Side chains at an antibody interface with holo-[acyl-carrier-protein] synthase

A lone tryptophan sits on a largely helical patch of our target, among a mixture of greasy and charged side chains. The protein is holo-[acyl-carrier-protein] synthase from Leuconostoc citreum, and the binder is an antibody Fv. Every structure and outcome here comes from a prediction model, so real binding may differ.

Here is the target: MIIGIGNDTEAISRVGQIVARQTKFMDSILTPAEREQALERKGKHFHEFVAGRFSAKEAFSKATGYGIGEKVHWHDIEILNEPNGRPIMQVKNFRYKTYVAITHSGDFVNTVVIIERLTILERLSLKFFPKRGVL

And here is the starting design: VH: EVQLQQSGPELVKPGASVKVSCKASGYTITHSQTYWVKQSHGKSLEWIGYINTVVDAFSYNQKFKGKATLTVDKSSSTAFMHLNSLTSEDSAVYYCARDVIGKTPSKEYWGQGTSVTVSS VL: DIVLTQSPASLAVSLGQRATISCKASQSVKLFGIHLLNWYQQKPGQPPKLLIYAASTRASAIPARFSGSGSGTDFTLNIHPVQEEDAATYYCQQDSSEVATFGGGTKLEIK

Predicted starting complex, target first:
């Protein structure tokens, strides 16, 4: 059962100007693993990646109804690309499934996050075979 | 370790120009930017502007538009600030600084400062 | 431009005591949920040294006696316990807008 949905739109050029000017913003938003993936990219692709991750975390916040820094902090949310380029969101100490979609067009990134209740079987799997080293 | 070495002190007359250099050593940096700061004697710091040639981005404080020009020579890892039409109000210590992005939390590096004295 | 007002302009603190420095911004320095307010230490003849970024995060190799707090427009740097090497001028700085700005500075002296 879907229990939350959120979306966000962010200007890539605006995020890029801030990141290009100061790295401390990026350190505050991105996890170490996200920073590693960002650094694999250059030029506008680097800015697109950072804007996409920031926007996806904002969409997660909207899907929960809580601001980041209340119950979940920036580094508790991690979005990493699989080898095929698909983004996967994982959230530390979060008992629900998360789904993320990230797309860009022109100077904008658009993100959607869906939060879904775990099934009974999935809840039992986490209880007896915990695999949470990442969120 | 990254070190930023700035050019030496300048004593110049009103109306002259100066070009301050800031050379990075230690390693090549792919995701960084250079910014410049002015500090008049006994006063606070003023941000002049930044330049990031990796993504062709720059911005200037309006107070310094037309006064300062920021450039980078990528082949020598050297940033430059050109100050034109100098007056006594331009007498200050000028610092370059670089923000560097890495796998660990980013580091900020500062040059030692360049004293510019404008006197008749 | 965002104006940063520091107080006090100077203070003298005994060794081992607490130094508290205030920085007030003319408008919010919050950008994308991050308070982009930094604290710098500067000793005579030296460049500024970053102490605290994003209001409360200590920079690399900065001792735990330095702490930052605050949100929105009101920020504080605390130094406790104060040591002799802490004698310096302290600046707050914001870079949440297109033009970064610095506070006027607070000179800390050790009695």
């Amino acid at each position: 059962m879907i229990i939350g949905i959120g979306n966000d739109t962010e200007a890539i050029s605006r995020v890029g100007q801030i990141v290009a000017r100061q790295t401390k913003f990026m350190d505050s938003i991105l996890t170490p693993a996200e920073r590693e993936q960002a650094l694999e990219r250059k030029g506008k692709h680097f800015h697109e990646f950072v804007a996409g991750r920031f926007s996806a975390k904002e969409a997660f916040s909207k899907a929960t109804g809580y601001g980041i820094g209340e119950k979940v902090h920036w580094h508790d949310i991690e979005i990493l690309n699989e080898p095929n380029g698909r983004p996967i969101m994982q959230v530390k100490n979060f008992r629900y499934k998360t789904y993320v979609a990230i797309t860009h067009s022109g100077d904008f990134v658009n993100t959607v996050v869906i939060i879904e209740r775990l099934t009974i079987l999935e809840r039992l799997s986490l209880k007896f075979f915990p695999k949470r080293g990442v969120l | 370790e990254v070190q930023l070495q700035q050019s030496g002190p300048e004593l110049v007359k009103p109306g002259a120009s100066v070009k301050v250099s800031c050379k990075a050593s230690g390693y090549t940096i792919t995701h960084s930017q250079t910014y410049w700061v002015k500090q008049s004697h006994g006063k606070s710091l003023e941000w002049i502007g930044y330049i990031n040639t990796v993504v062709d981005a720059f911005s200037y404080n309006q107070k310094f538009k037309g006064k300062a020009t920021l450039t980078v020579d990528k082949s020598s890892s050297t940033a430059f600030m050109h100050l034109n039409s100098l007056t006594s109000e331009d007498s200050a210590v000028y610092y370059c600084a670089r923000d560097v992005i890495g796998k660990t939390p980013s580091k900020e590096y500062w040059g030692q400062g360049t004293s510019v004295t404008v006197s008749s | 431009d965002i104006v940063l007002t520091q107080s006090p302009a100077s203070l003298a603190v005994s060794l081992g005591q607490r130094a508290t420095i205030s920085c007030k911004a003319s408008q919010s320095v919050k950008l994308f949920g991050i308070h982009l307010l930094n604290w710098y230490q500067q000793k005579p003849g030296q460049p500024p040294k970053l102490l605290i970024y994003a209001a409360s995060t200590r920079a690399s190799a900065i001792p735990a006696r330095f702490s930052g707090s605050g949100s929105g427009t009101d920020f504080t740097l605390n130094i406790h316990p104060v040591q002799e090497e802490d004698a310096a001028t302290y600046y707050c700085q914001q870079d949440s807008s297109e033009v970064a700005t610095f506070g006027g500075g607070t000179k800390l002296e050790i009695k």

Numbering runs sequentially along each chain, without an antibody numbering scheme. Binder positions are marked heavy or light, and all other numbered residues, such as that tryptophan, W74, belong to the target.

At the start, the first light loop, CDR-L1, lies against a hydrophobic area that includes target I18, F25, I29, F54 and W74. Heavy CDR-H3 runs past target T23, D27 and R35, while CDR-H2 and CDR-L3 meet target A20 and R21. Each trial is made from the best design so far and compared with it.

Trial 1. We begin with P to I at heavy position 105, and predicted binding is judged equivalent. The proline in CDR-H3 only grazes target D27 and R35, and the isoleucine does the same. Heavy S106 picks up a hydrogen bond to R35, with no evident benefit. A side chain this far out on the rim probably has little to bury, and we keep the proline.

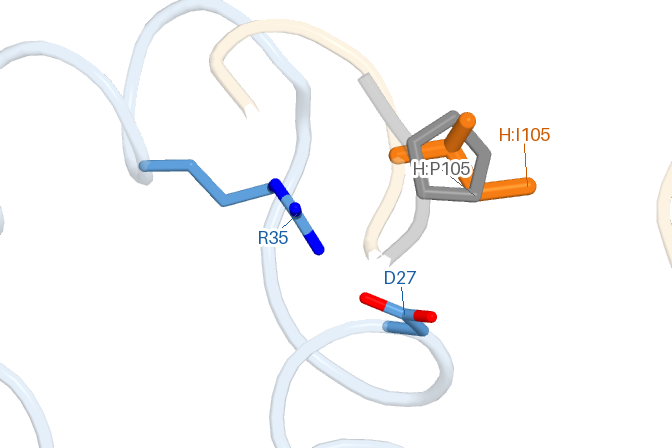
P to I at heavy position 105 beside target D27 and R35, with the old side chain gray, the new one orange and target residues blue. Throughout, dashed lines are the polar contacts of just the one model drawn; the description keeps to bonds found in a majority of the models.

Trial 2. The change is L to W at light position 36, and the computed verdict is strongly stabilizing for binding. In CDR-L1, the leucine hardly reaches target Q22 and F25, whereas the tryptophan rests against both and against K24. The likely reason is that the broad indole fills space the leucine leaves open, meeting an aromatic ring and the carbon stretches of two polar side chains. Light S96 also gains a backbone hydrogen bond to target R21. This becomes the best design so far.

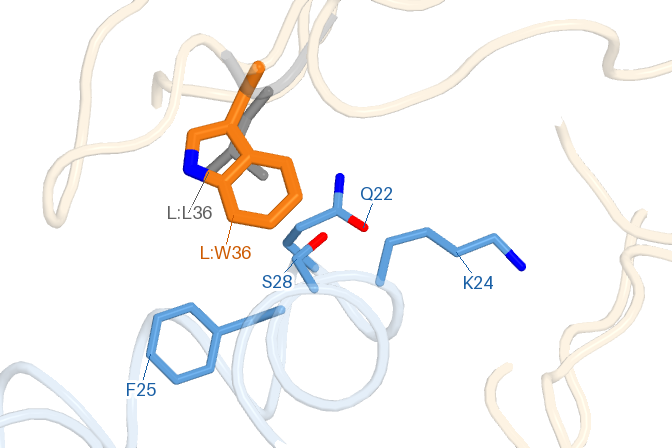
L to W at light position 36, shown with target Q22, K24, F25 and S28.

Trial 3. With I to F at light position 34, the modelled complex seems more tightly bound. The isoleucine, also in CDR-L1, touches target I29 and W74, and the phenylalanine keeps both while adding S28. Light W36 now reaches target I18 too, although light Y53 loses touch with D27. A flat ring plausibly covers this surface beside the target's tryptophan better than a branched chain does. We carry the mutation forward.

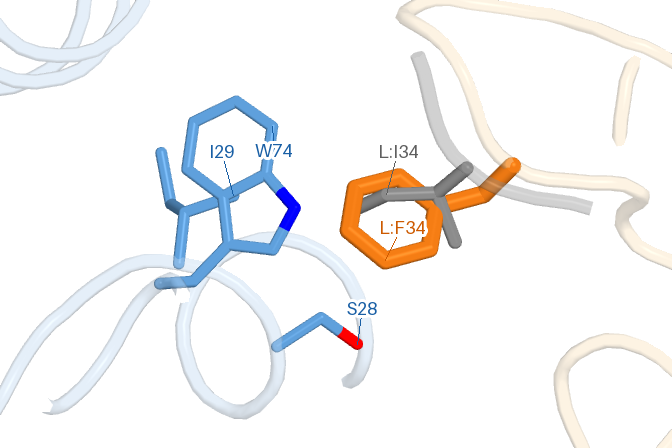
I to F at light position 34, shown with target S28, I29 and W74.

Trial 4. If G to T is introduced at heavy position 102, the prediction for binding is essentially no change. Either residue hydrogen-bonds to target R35 through its own backbone, which needs no particular side chain. Elsewhere, heavy I101 gains contact with target M26, while heavy Q33, V54 and V55 give up contacts with A20 or F46. These shifts may simply cancel, and the glycine stays.

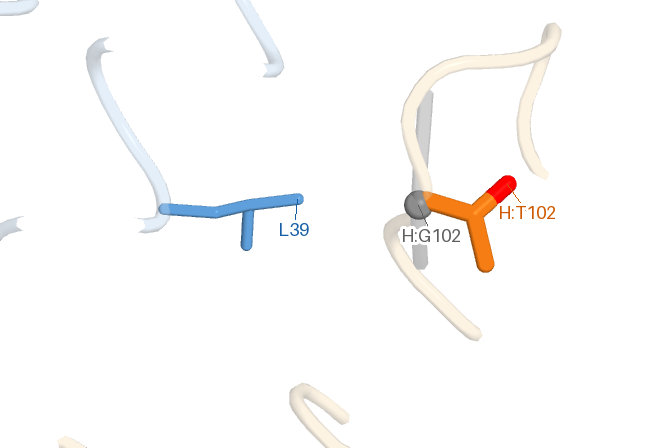
G to T at heavy position 102, shown with target L39.

Trial 5. Introduced into the binder, F to L at light position 32 gives a predicted affinity that is compromised. The phenylalanine of CDR-L1 nestles among target R14, V15, I18, F25 and F54, and the leucine touches the very same residues. The only loss is indirect, between light W36 and target I18, so the contacts explain little. Perhaps an aromatic ring fills this hollow more snugly, given the two target phenylalanines lining it. We retain light F32.

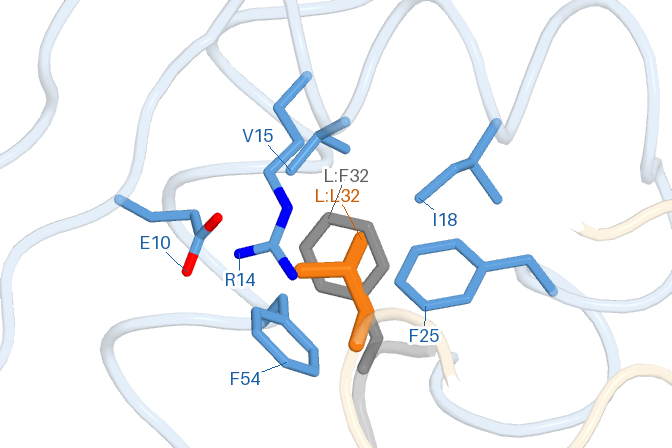
F to L at light position 32, shown with target E10, R14, V15, I18, F25 and F54.

Trial 6. Three mutations together, D to L at heavy position 99 and F to L at light positions 32 and 34, are predicted to disfavor binding. Heavy 99 exchanges its hydrogen bond to target T23 for contact with K24. Light 32 lets go of target V15, and light 34 retreats from S28 and W74, keeping only I29. Heavy Q33 and N52 form new hydrogen bonds to T23. Thinner packing by CDR-L1 is a reasonable explanation, but the mutation at light 32 is already unfavorable alone, so we cannot say what the other two contribute. None is kept.

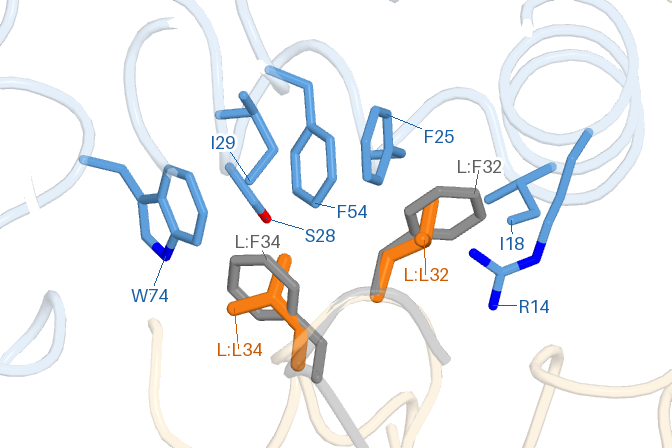
F to L at light positions 32 and 34, shown with target R14, I18, F25, S28, I29, F54 and W74.

Trial 7. Now we compare W to F at light position 36 with the best design so far, and its predicted binding is far worse. Phenylalanine still meets target I18, Q22 and F25, but it falls short of K24, and light D95 loses its hydrogen bond to Q22. Notice that leucine misses K24 as well. Being aromatic is apparently not enough here, and the full span of the indole seems to matter. The tryptophan remains.

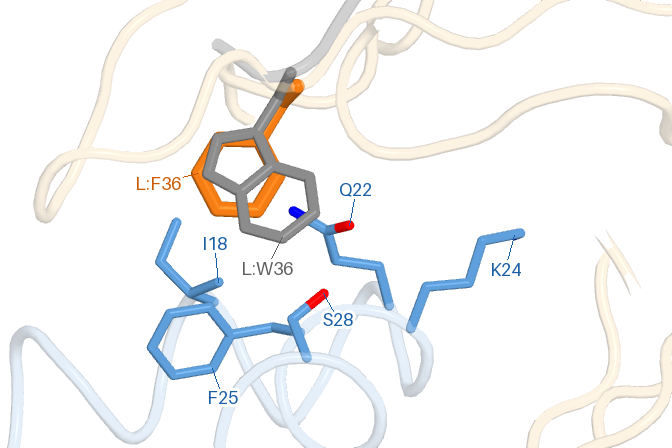
W to F at light position 36, shown with target I18, Q22, K24, F25 and S28.

Trial 8. The change is S to L at light position 97, and the computed verdict is neutral for binding. The serine in CDR-L3 makes a backbone hydrogen bond to target R21, while the leucine merely brushes that residue. Since the bond can go at no clear cost, it is probably a minor part of the interface. We stay with serine.

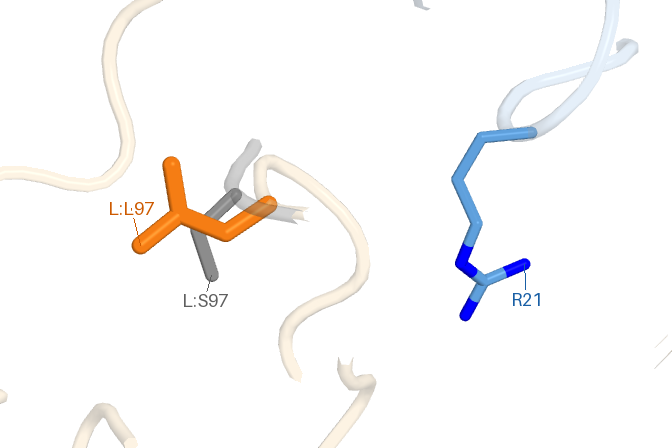
S to L at light position 97, shown with target R21.

Trial 9. With G to F at heavy position 102, K to H at heavy 103 and P to D at heavy 105, the modelled complex seems more loosely bound. Heavy 102 and 103 keep their backbone hydrogen bonds to target R35, and the new aspartate adds another. But the lysine's salt bridge with target E36 and its contact with P32 disappear, with the histidine touching L39 instead. Histidine is shorter and mostly uncharged, so the lost ion pair is a plausible cause, though this trial cannot isolate it. All three are set aside.

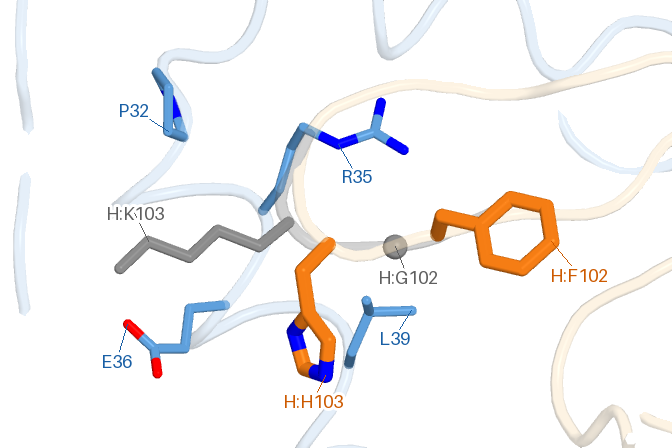
K to H at heavy position 103 and G to F at heavy position 102, shown with target P32, R35, E36 and L39.

Trial 10. If S to G is introduced at light position 96, we expect about the same binding. This CDR-L3 residue holds target R21 through a backbone hydrogen bond, and glycine makes it just as serine does. The hydroxyl therefore seems dispensable, but removing it brings no advantage, and the best design so far stands.

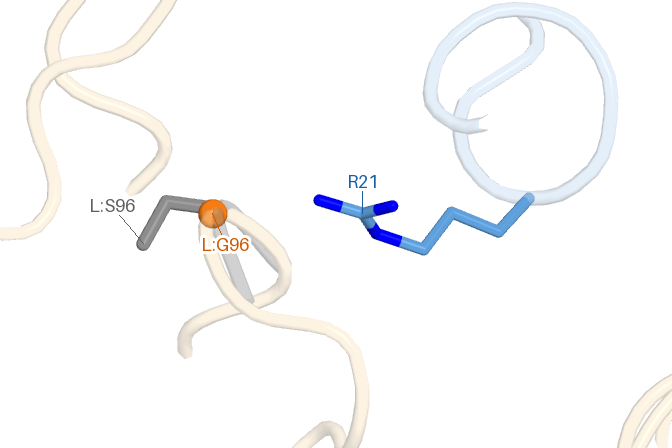
S to G at light position 96, shown with target R21.

Trial 11. Introduced together, N to R at heavy position 52, S to G at heavy 106 and F to D at light 32 give a predicted affinity that is severely compromised. Heavy 52 loses its hydrogen bond to the backbone of target A20. Heavy 106 loses its side-chain bond to D27 and its backbone bond to K24. At light 32, the aspartate forms a salt bridge with target R14 but abandons V15, I18, F25 and F54. An ion pair is probably poor compensation for vacating a hydrophobic hollow, although the heavy mutations may share the blame. We keep none of them.

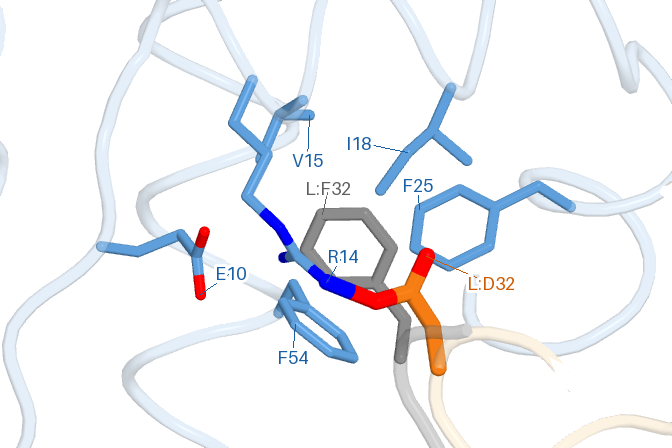
F to D at light position 32, shown with target E10, R14, V15, I18, F25 and F54.

Trial 12. The combination of H to R at heavy position 31, Q to L at heavy 33 and I to Y at heavy 101 is predicted to favor binding. Heavy 31, in CDR-H1, touches target L39 before and after. Heavy 33 gives up hydrogen bonds to the backbone of target A20 and R21, and lies along R21, Q22 and T23. In CDR-H3, the tyrosine extends the isoleucine's contact with T23 to M26 and L39. Target K24 also gains a salt bridge with heavy E108 and packing from light N38 and L50. Broader packing and a better enclosed lysine could explain the gain, but no single mutation can claim it. All three go forward.

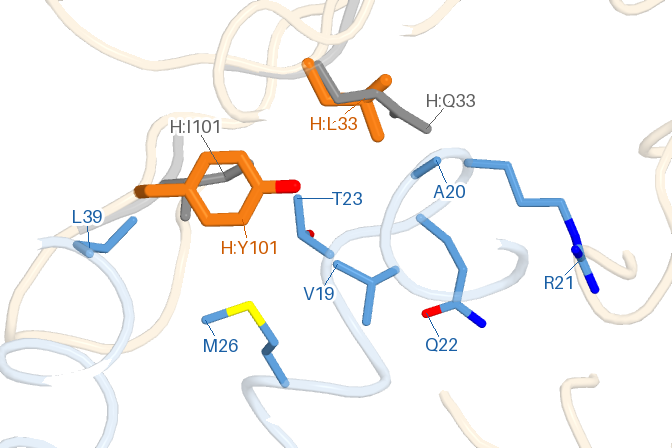
Q to L at heavy position 33 and I to Y at heavy position 101, shown with target V19, A20, R21, Q22, T23, M26 and L39.

Trial 13. Next we compare a variant with F to L at light position 32, W to F at light 36 and S to A at light 96, and its predicted binding is worse. Light 32 loses target E10 and V15. Light 36 again misses K24, which also loses a salt bridge with light D95, while the alanine preserves the backbone bond to R21. The direction agrees with the single mutations at light 32 and 36. Yet the drop is milder than for W to F alone in the earlier design, a caution against adding effects up. We leave the design unchanged.

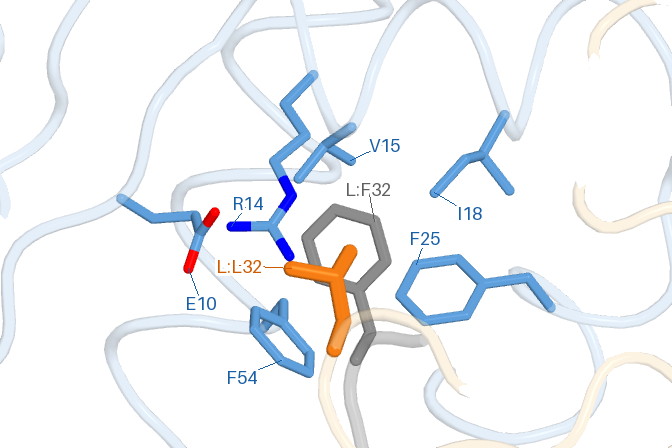
F to L at light position 32, shown with target E10, R14, V15, I18, F25 and F54.

Trial 14. The change is S to R at light position 96, and the computed verdict is neutral for binding. Arginine makes the same backbone hydrogen bond to target R21 and finds no new partner. With serine, glycine, alanine and arginine all keeping that bond, the side chain appears to have little role. Serine stays.

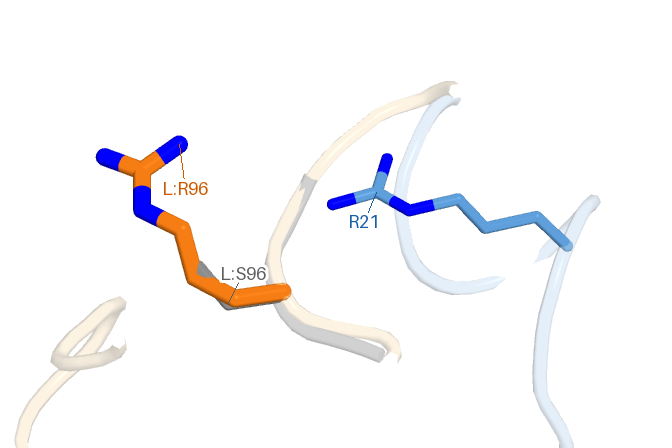
S to R at light position 96, shown with target R21.

Trial 15. With Y to W at heavy position 101, T to V at heavy 104 and S to G at light 97, the modelled complex seems just as tightly bound. The tryptophan retains target T23, M26 and L39 and adds F46. The valine settles against P32 and R35, where threonine only skims R35, and the glycine keeps the backbone bond to R21. Meanwhile, heavy V55 loses target H47 and heavy K103 loses P32, which may offset the new packing. These mutations are not adopted.

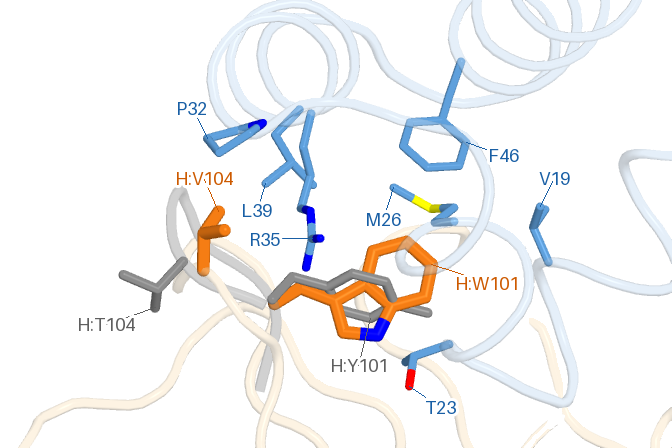
Y to W at heavy position 101 and T to V at heavy position 104, shown with target V19, T23, M26, P32, R35, L39 and F46.

The best design overall, then, comes from trial 12 and carries heavy R31, L33 and Y101 with light F34 and W36. It is predicted to bind far better than the start, and its interface is modelled with confidence.

Here is its sequence: VH: EVQLQQSGPELVKPGASVKVSCKASGYTITRSLTYWVKQSHGKSLEWIGYINTVVDAFSYNQKFKGKATLTVDKSSSTAFMHLNSLTSEDSAVYYCARDVYGKTPSKEYWGQGTSVTVSS VL: DIVLTQSPASLAVSLGQRATISCKASQSVKLFGFHWLNWYQQKPGQPPKLLIYAASTRASAIPARFSGSGSGTDFTLNIHPVQEEDAATYYCQQDSSEVATFGGGTKLEIK

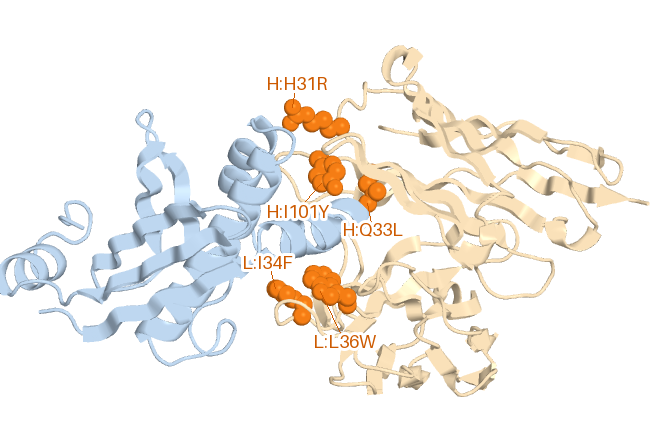
The whole final complex, with the target pale blue, the binder pale orange and the side chains that differ from the start as orange spheres.

So what does this target want? The predictions favor, above all, aromatic side chains in CDR-L1: phenylalanine at light 32 among target V15, I18, F25 and F54, phenylalanine at light 34 against S28, I29 and W74, and tryptophan at light 36 spanning I18, Q22, K24 and F25. On the heavy chain, they favor R31, L33 and Y101 as a set, covering target R21 to T23, M26 and L39.

Around that packing, the favored design pairs heavy E108 and light D95 with target K24. It also retains heavy N52, D99, K103 and S106, whose polar contacts look worth preserving, though none is tested alone. Heavy 102 and 105 and light 96 and 97, which use their backbone or hardly touch, tolerate the single mutations tried without a predicted gain. What the predictions advise against is shrinking the CDR-L1 rings, especially the tryptophan, and probably also trading hydrophobic packing at light 32 for a charge.